Mutating a minibinder against a bacterial regulatory protein

The starting design is a helical minibinder of 68 residues that rests its first helix against the target, a bacterial regulatory protein from Pseudonocardiaceae. All structures and binding effects described here are predicted by computation, not measured in a laboratory.

Target sequence: MNDDGDRSDDRGGSDHRRDGGPAAPGLRERKKLATREAVRAATVRLTERYGLDAVTVERIAREADVAVRTFFNHFPSKEDAVLDAVRSRAAELIEAFAHRPPGESLIDAVREAALTVIDRDDARGRDHLVALRLVRDAPTLRAHEMTVLAEQEEALAAAIATRLGTGPATGTLAVAAAAAALAALRVAMSSWLARPGADTGSGSGSGSGSGSGSGELPARSREALREEIDRAFAGLALLVGAPRTP

Starting binder sequence: SEGIIPYIRMLRAMNGPKAAEELAETYKKKGAKAAAKFAVKKLKEKYGPNLEKENPDLTEEEILKDLQ

On binder helix 1, P6, R9, M10, A13 and M14 gather around target F72. Binder R9 hydrogen-bonds to the backbone of target F72 and N73 and lies against target F75 and P76. Target R69 meets binder Y7 and M10 and forms a salt bridge with D66 on binder helix 4. From helix 3, binder Y47 hydrogen-bonds to target E58.

What happens to binding when the binder carries P6H, R9N and M10K? It likely drops sharply. The original helix 1 residues all touch target F72, and the variant has no reliable placement. Shortening the arginine and putting a charge in methionine's nonpolar seat may both contribute.

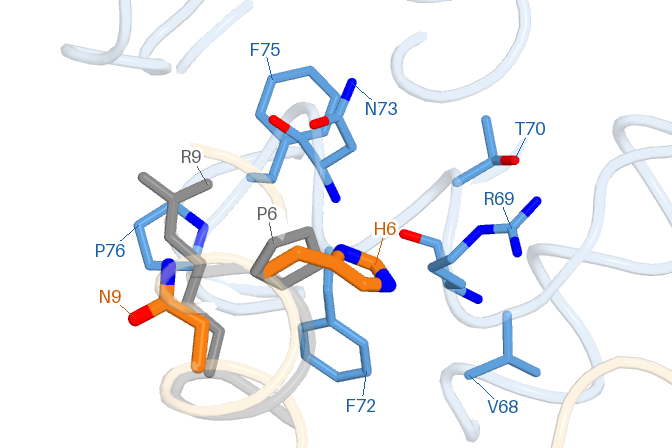
R9N and P6H overlaid on the earlier pose near target F72 and N73, with old side chains gray, new ones orange and target residues blue. In every panel, a dashed line is a polar contact in that particular model; the description keeps to bonds found in a majority of the models.

Would R9E with Y47F help or hurt the interaction? Hurt badly, by prediction, leaving no clear binding geometry. Glutamate cannot donate arginine's hydrogen bonds to the target backbone, and phenylalanine lacks tyrosine's hydroxyl for bonding to target E58. Either loss could matter.

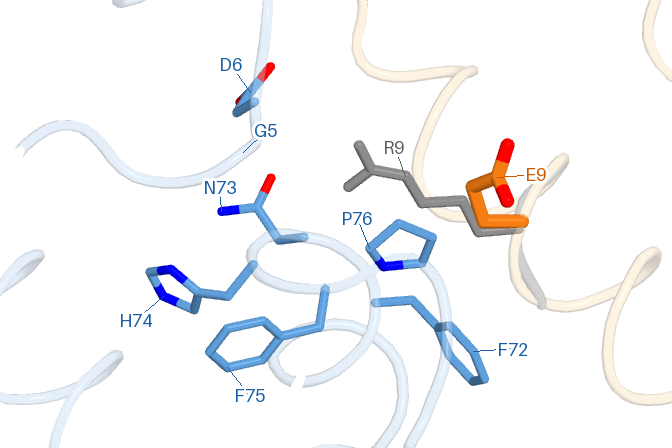
R9E overlaid on the earlier pose near target F72, N73 and P76.

How would you characterise the outcome of G3Q, M10G and D66Y? Predicted binding is severely impaired, and the pose is uncertain. Binder G3 has no stable contact to lose, so likelier causes are the removal of methionine's packing against target V68, R69 and F72 and of aspartate's salt bridge.

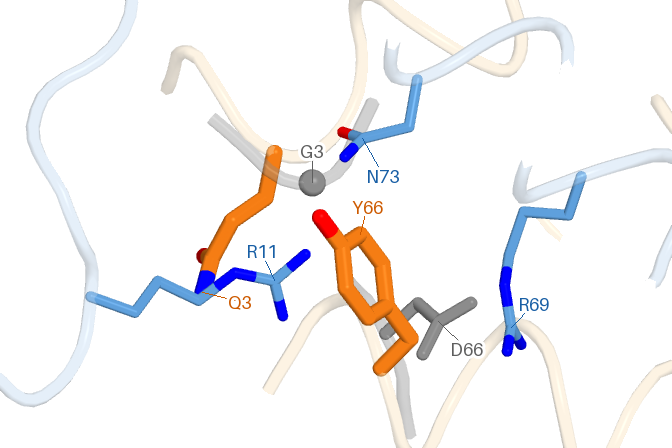
D66Y and G3Q overlaid on the earlier pose near target R69 and N73.

Following S1F, R9K and D66R, how does the binder compare with the best design so far? It is predicted to bind far worse, with no dependable pose. Binder S1 has no lasting contact. Lysine keeps arginine's charge but not its branched hydrogen-bonding head, while binder R66 may repel target R69.

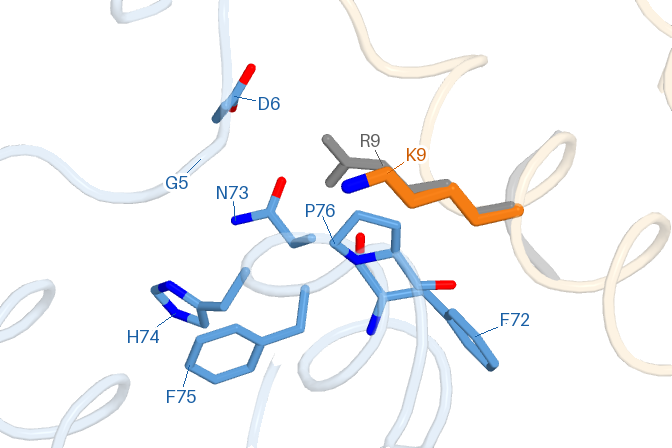
R9K overlaid on the earlier pose near target F72 and N73.

What happens to binding in the A13N, Y47H, D57R variant? It likely falls steeply, and the new contacts cannot be assigned. Asparagine may crowd target F72, histidine may miss target E58, and arginine adds positive charge to a binder loop that grazes target A67, V68 and R69.

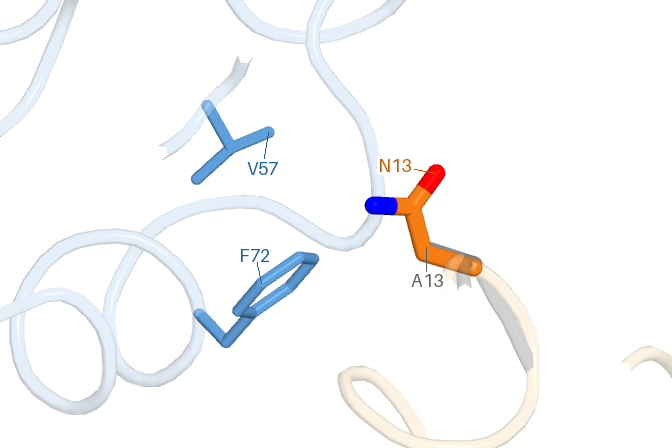
A13N overlaid on the earlier pose near target V57 and F72.

Would I5D with M10W help or hurt? Hurt, according to the prediction, which finds no convincing pose. Both lie in binder helix 1, but only M10 steadily touches the target. Tryptophan may be too bulky for its place among target V68, R69 and F72.

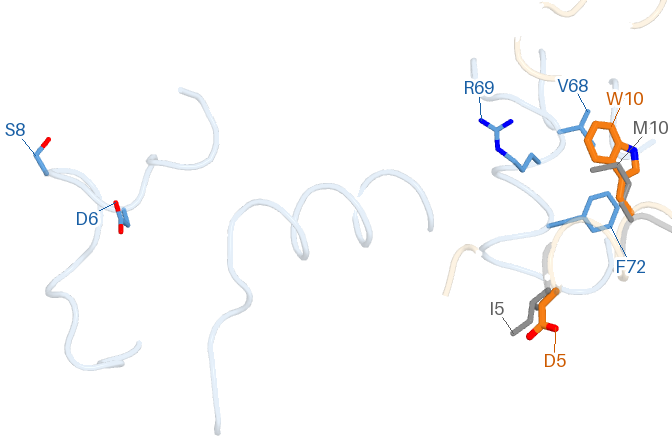
M10W and I5D with target V68, R69 and F72.

What is the binding outcome of E2Q, R9F and D57R? Modelled binding is greatly impaired, with no settled placement. Binder E2 makes no regular contact and D57 only a faint one, so suspicion falls on phenylalanine, whose ring cannot reproduce arginine's hydrogen bonds to the target backbone.

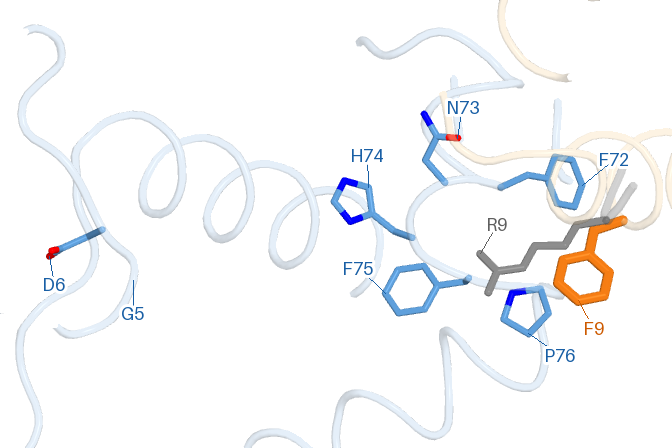
R9F with target F72, N73, F75 and P76.

After F38L, K46Y and D57G, how does the binder compare with the best design so far? It is predicted to bind better, and all three mutations carry forward. On binder helix 3, position 38 still has no stable contact, while the new Y46 brushes target E58. Binder G57 gives up faint contacts with target A67, V68 and R69. These small shifts do not clearly explain the gain.

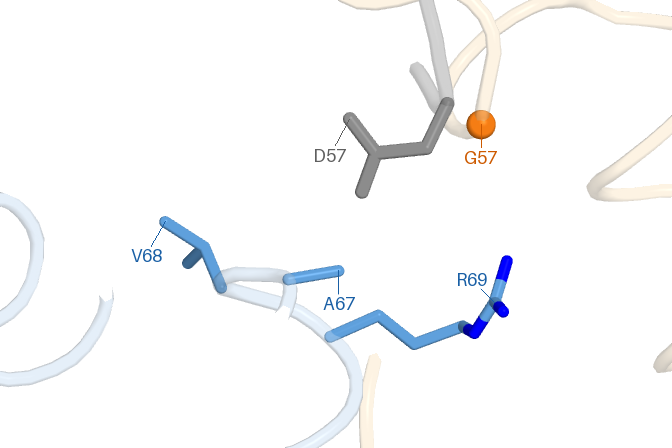
D57G with target A67, V68 and R69.

What happens to binding with P6W, R9W and D66Q? It likely goes far down, and no trustworthy pose emerges. The tryptophans may overcrowd target F72, where proline and arginine fit, and neutral glutamine cannot keep the salt bridge to target R69.

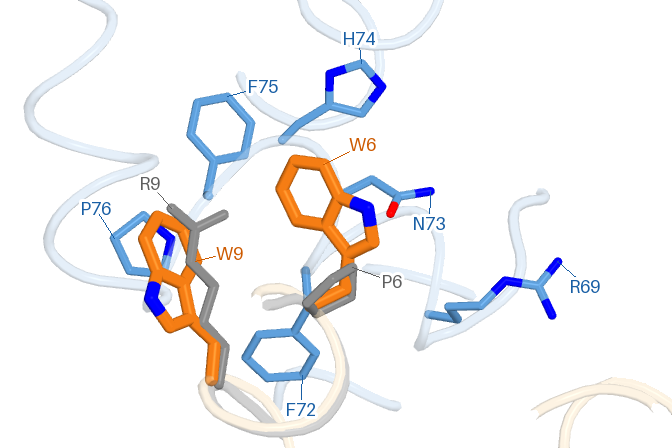
R9W and P6W overlaid on the earlier pose near target F72 and N73.

Would Y7A with M10L help or hurt? It is expected to hurt greatly, leaving the placement unresolved. Alanine removes the ring lying against target R69. Leucine remains hydrophobic, but its shorter, branched shape may not span target V68, R69 and F72 as methionine does.

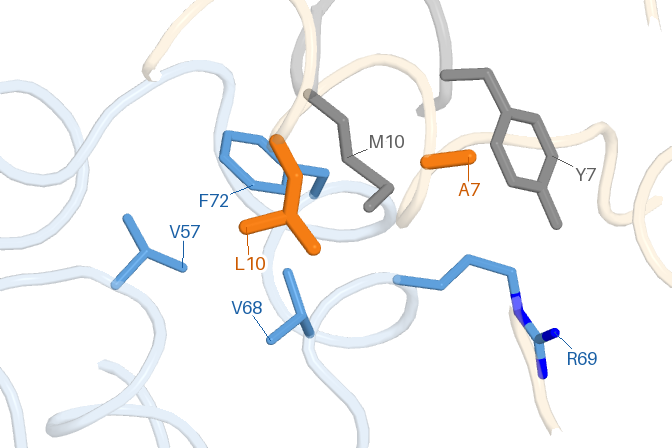
M10L and Y7A overlaid on the earlier pose near target V68, R69 and F72.

How would you characterise the outcome of M14F with K53E? Predicted binding improves, and both mutations are kept. Where binder M14 touches only target F72, F14 also reaches target E58 and V68. Binder loop position 53 has no steady contact before or after. The ring's broader packing is the plausible cause, though neither mutation is tested alone.

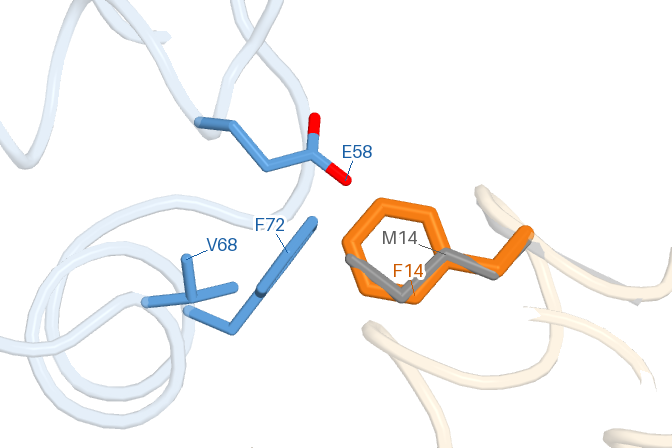
M14F with target E58, V68 and F72, the old binder overlaid on the new pose.

Following M10I and Y46K, how does the binder compare with the best design so far? Its computed binding is far worse and its pose uncertain. In the best design so far, binder Y46 now hydrogen-bonds to target E58. The variant removes that tyrosine, and branched isoleucine may fit poorly beside target V68 and F72.

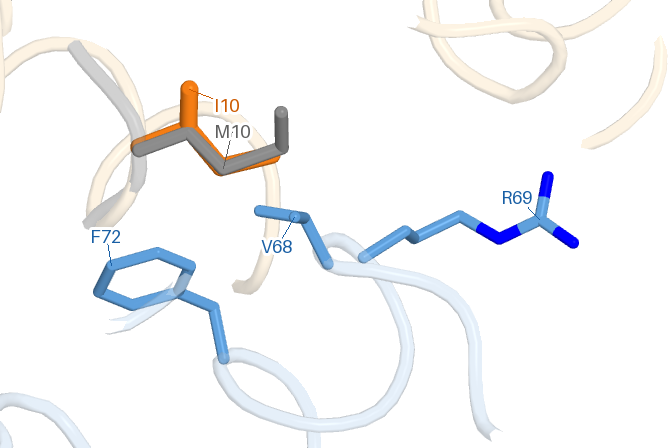
M10I with target V68, R69 and F72.

What happens to binding in the A13S, Y46F, Y47R variant? It likely goes down. Binder S13 still lies against target F72, but F46 loses the hydrogen bond to target E58 and only skims it. Binder R47 forms a salt bridge with that glutamate, replacing tyrosine's now faint contact, yet this apparently fails to offset the other changes.

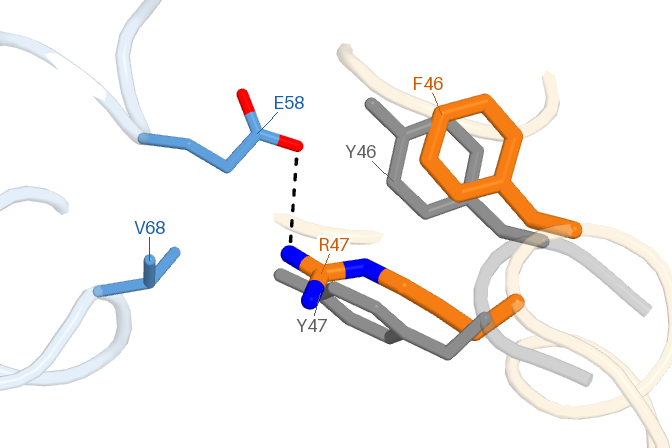
Y47R and Y46F with target E58 and V68.

Would E2D, R9K and D66S help or hurt? Hurt severely, in a prediction with no reliable pose. Binder E2 has no steady target partner, whereas serine forfeits the charge pairing with target R69. Lysine may again be a poor substitute for arginine, although both R9K variants also lose binder D66.

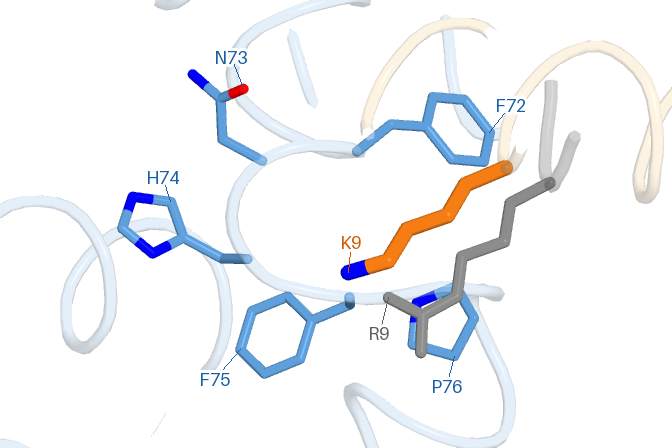
R9K with target F72, N73, F75 and P76.

What is the binding outcome of P6W, Y7Q and Y47W? Predicted binding is heavily impaired, and the new contacts are unclear. Binder Y47 only grazes the target at this stage, so the likelier trouble is in helix 1, with added bulk against target F72 and N73 and no ring against target R69.

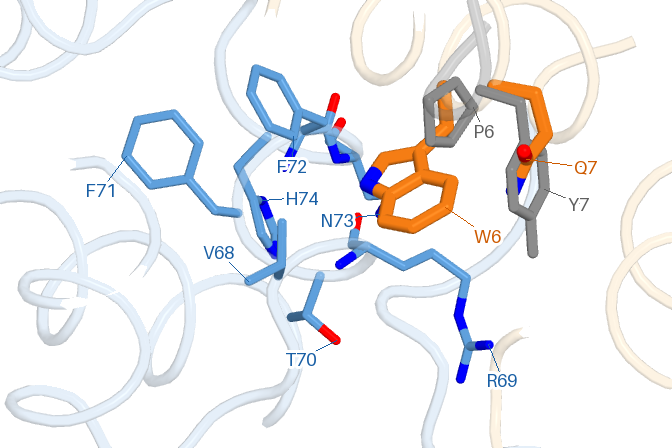
P6W and Y7Q overlaid on the earlier pose near target R69, F72 and N73.

After E2K, Y7R and R9I, how does the binder compare with the best design so far? It is expected to bind far worse and lacks a clear placement. Binder E2 has no firm contact to lose, but R7 may repel target R69, and isoleucine's side chain cannot hydrogen-bond to the backbone of target F72.

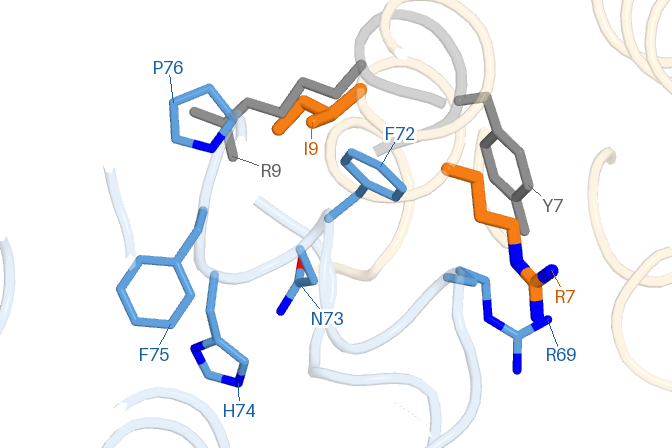
R9I and Y7R overlaid on the earlier pose near target R69 and F72.

What happens to binding with G3H, M10V and A13I? It likely plunges, with no dependable pose. Binder G3 lacks a stable contact. Around target F72, valine may fall short of methionine's reach while isoleucine overfills alanine's space.

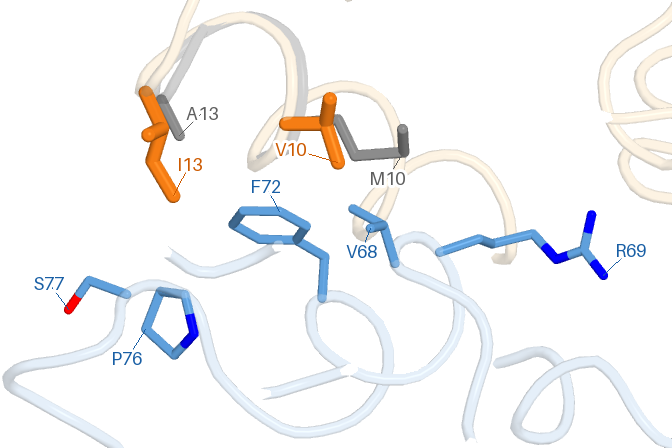
M10V and A13I overlaid on the earlier pose near target V68, R69 and F72.

Would G3A, L51P and E54D help or hurt? Help, by prediction, and all three loop mutations are kept. Binder A3 newly brushes target R69, while binder positions 51 and 54 remain without steady contacts. Binder Y47 gains packing against target E58 as binder Y46 loses its hydrogen bond there. The altered loops may reseat helix 3, but the contacts do not establish a cause.

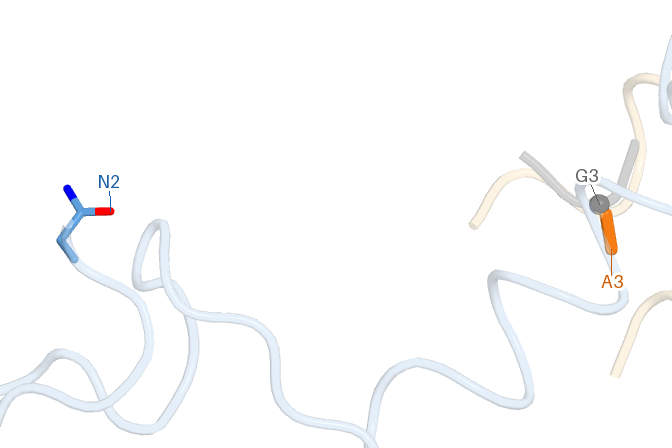
G3A with target N2.

This variant is the best overall. It carries G3A, M14F, F38L, K46Y, L51P, K53E, E54D and D57G, has a confidently modelled interface, and is predicted to bind far better than the start.

Final binder sequence: SEAIIPYIRMLRAFNGPKAAEELAETYKKKGAKAAAKLAVKKLKEYYGPNPEEDNPGLTEEEILKDLQ

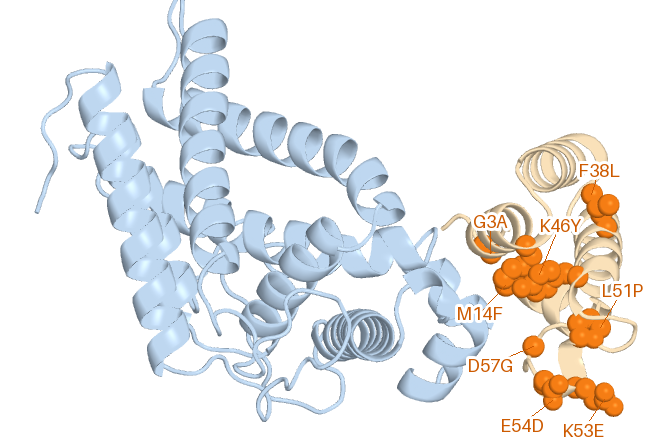
The final complex, with the target pale blue, the binder pale orange and side chains that differ from the start as orange spheres.

The predictions favor a binder whose first helix closely surrounds target F72: compact P6 and A13, flexible, unbranched M10, and an aromatic F14 that extends to target E58 and V68. They favor arginine at binder position 9 for hydrogen bonds to the backbone of target F72 and N73. At the flanks, target R69 is met by packing and a hydrogen bond from binder Y7 and a salt bridge from binder D66, while target E58 accepts a hydrogen bond from binder Y47.

Because every variant combines mutations, these preferences are inferences. The predictions argue against replacing binder R9 or M10 even with similar residues, enlarging positions 6 and 13, removing the ring at 7, exchanging the tyrosine at 47, or losing the negative charge at 66. They favor keeping that core intact while extending the packing beside it and varying the loops.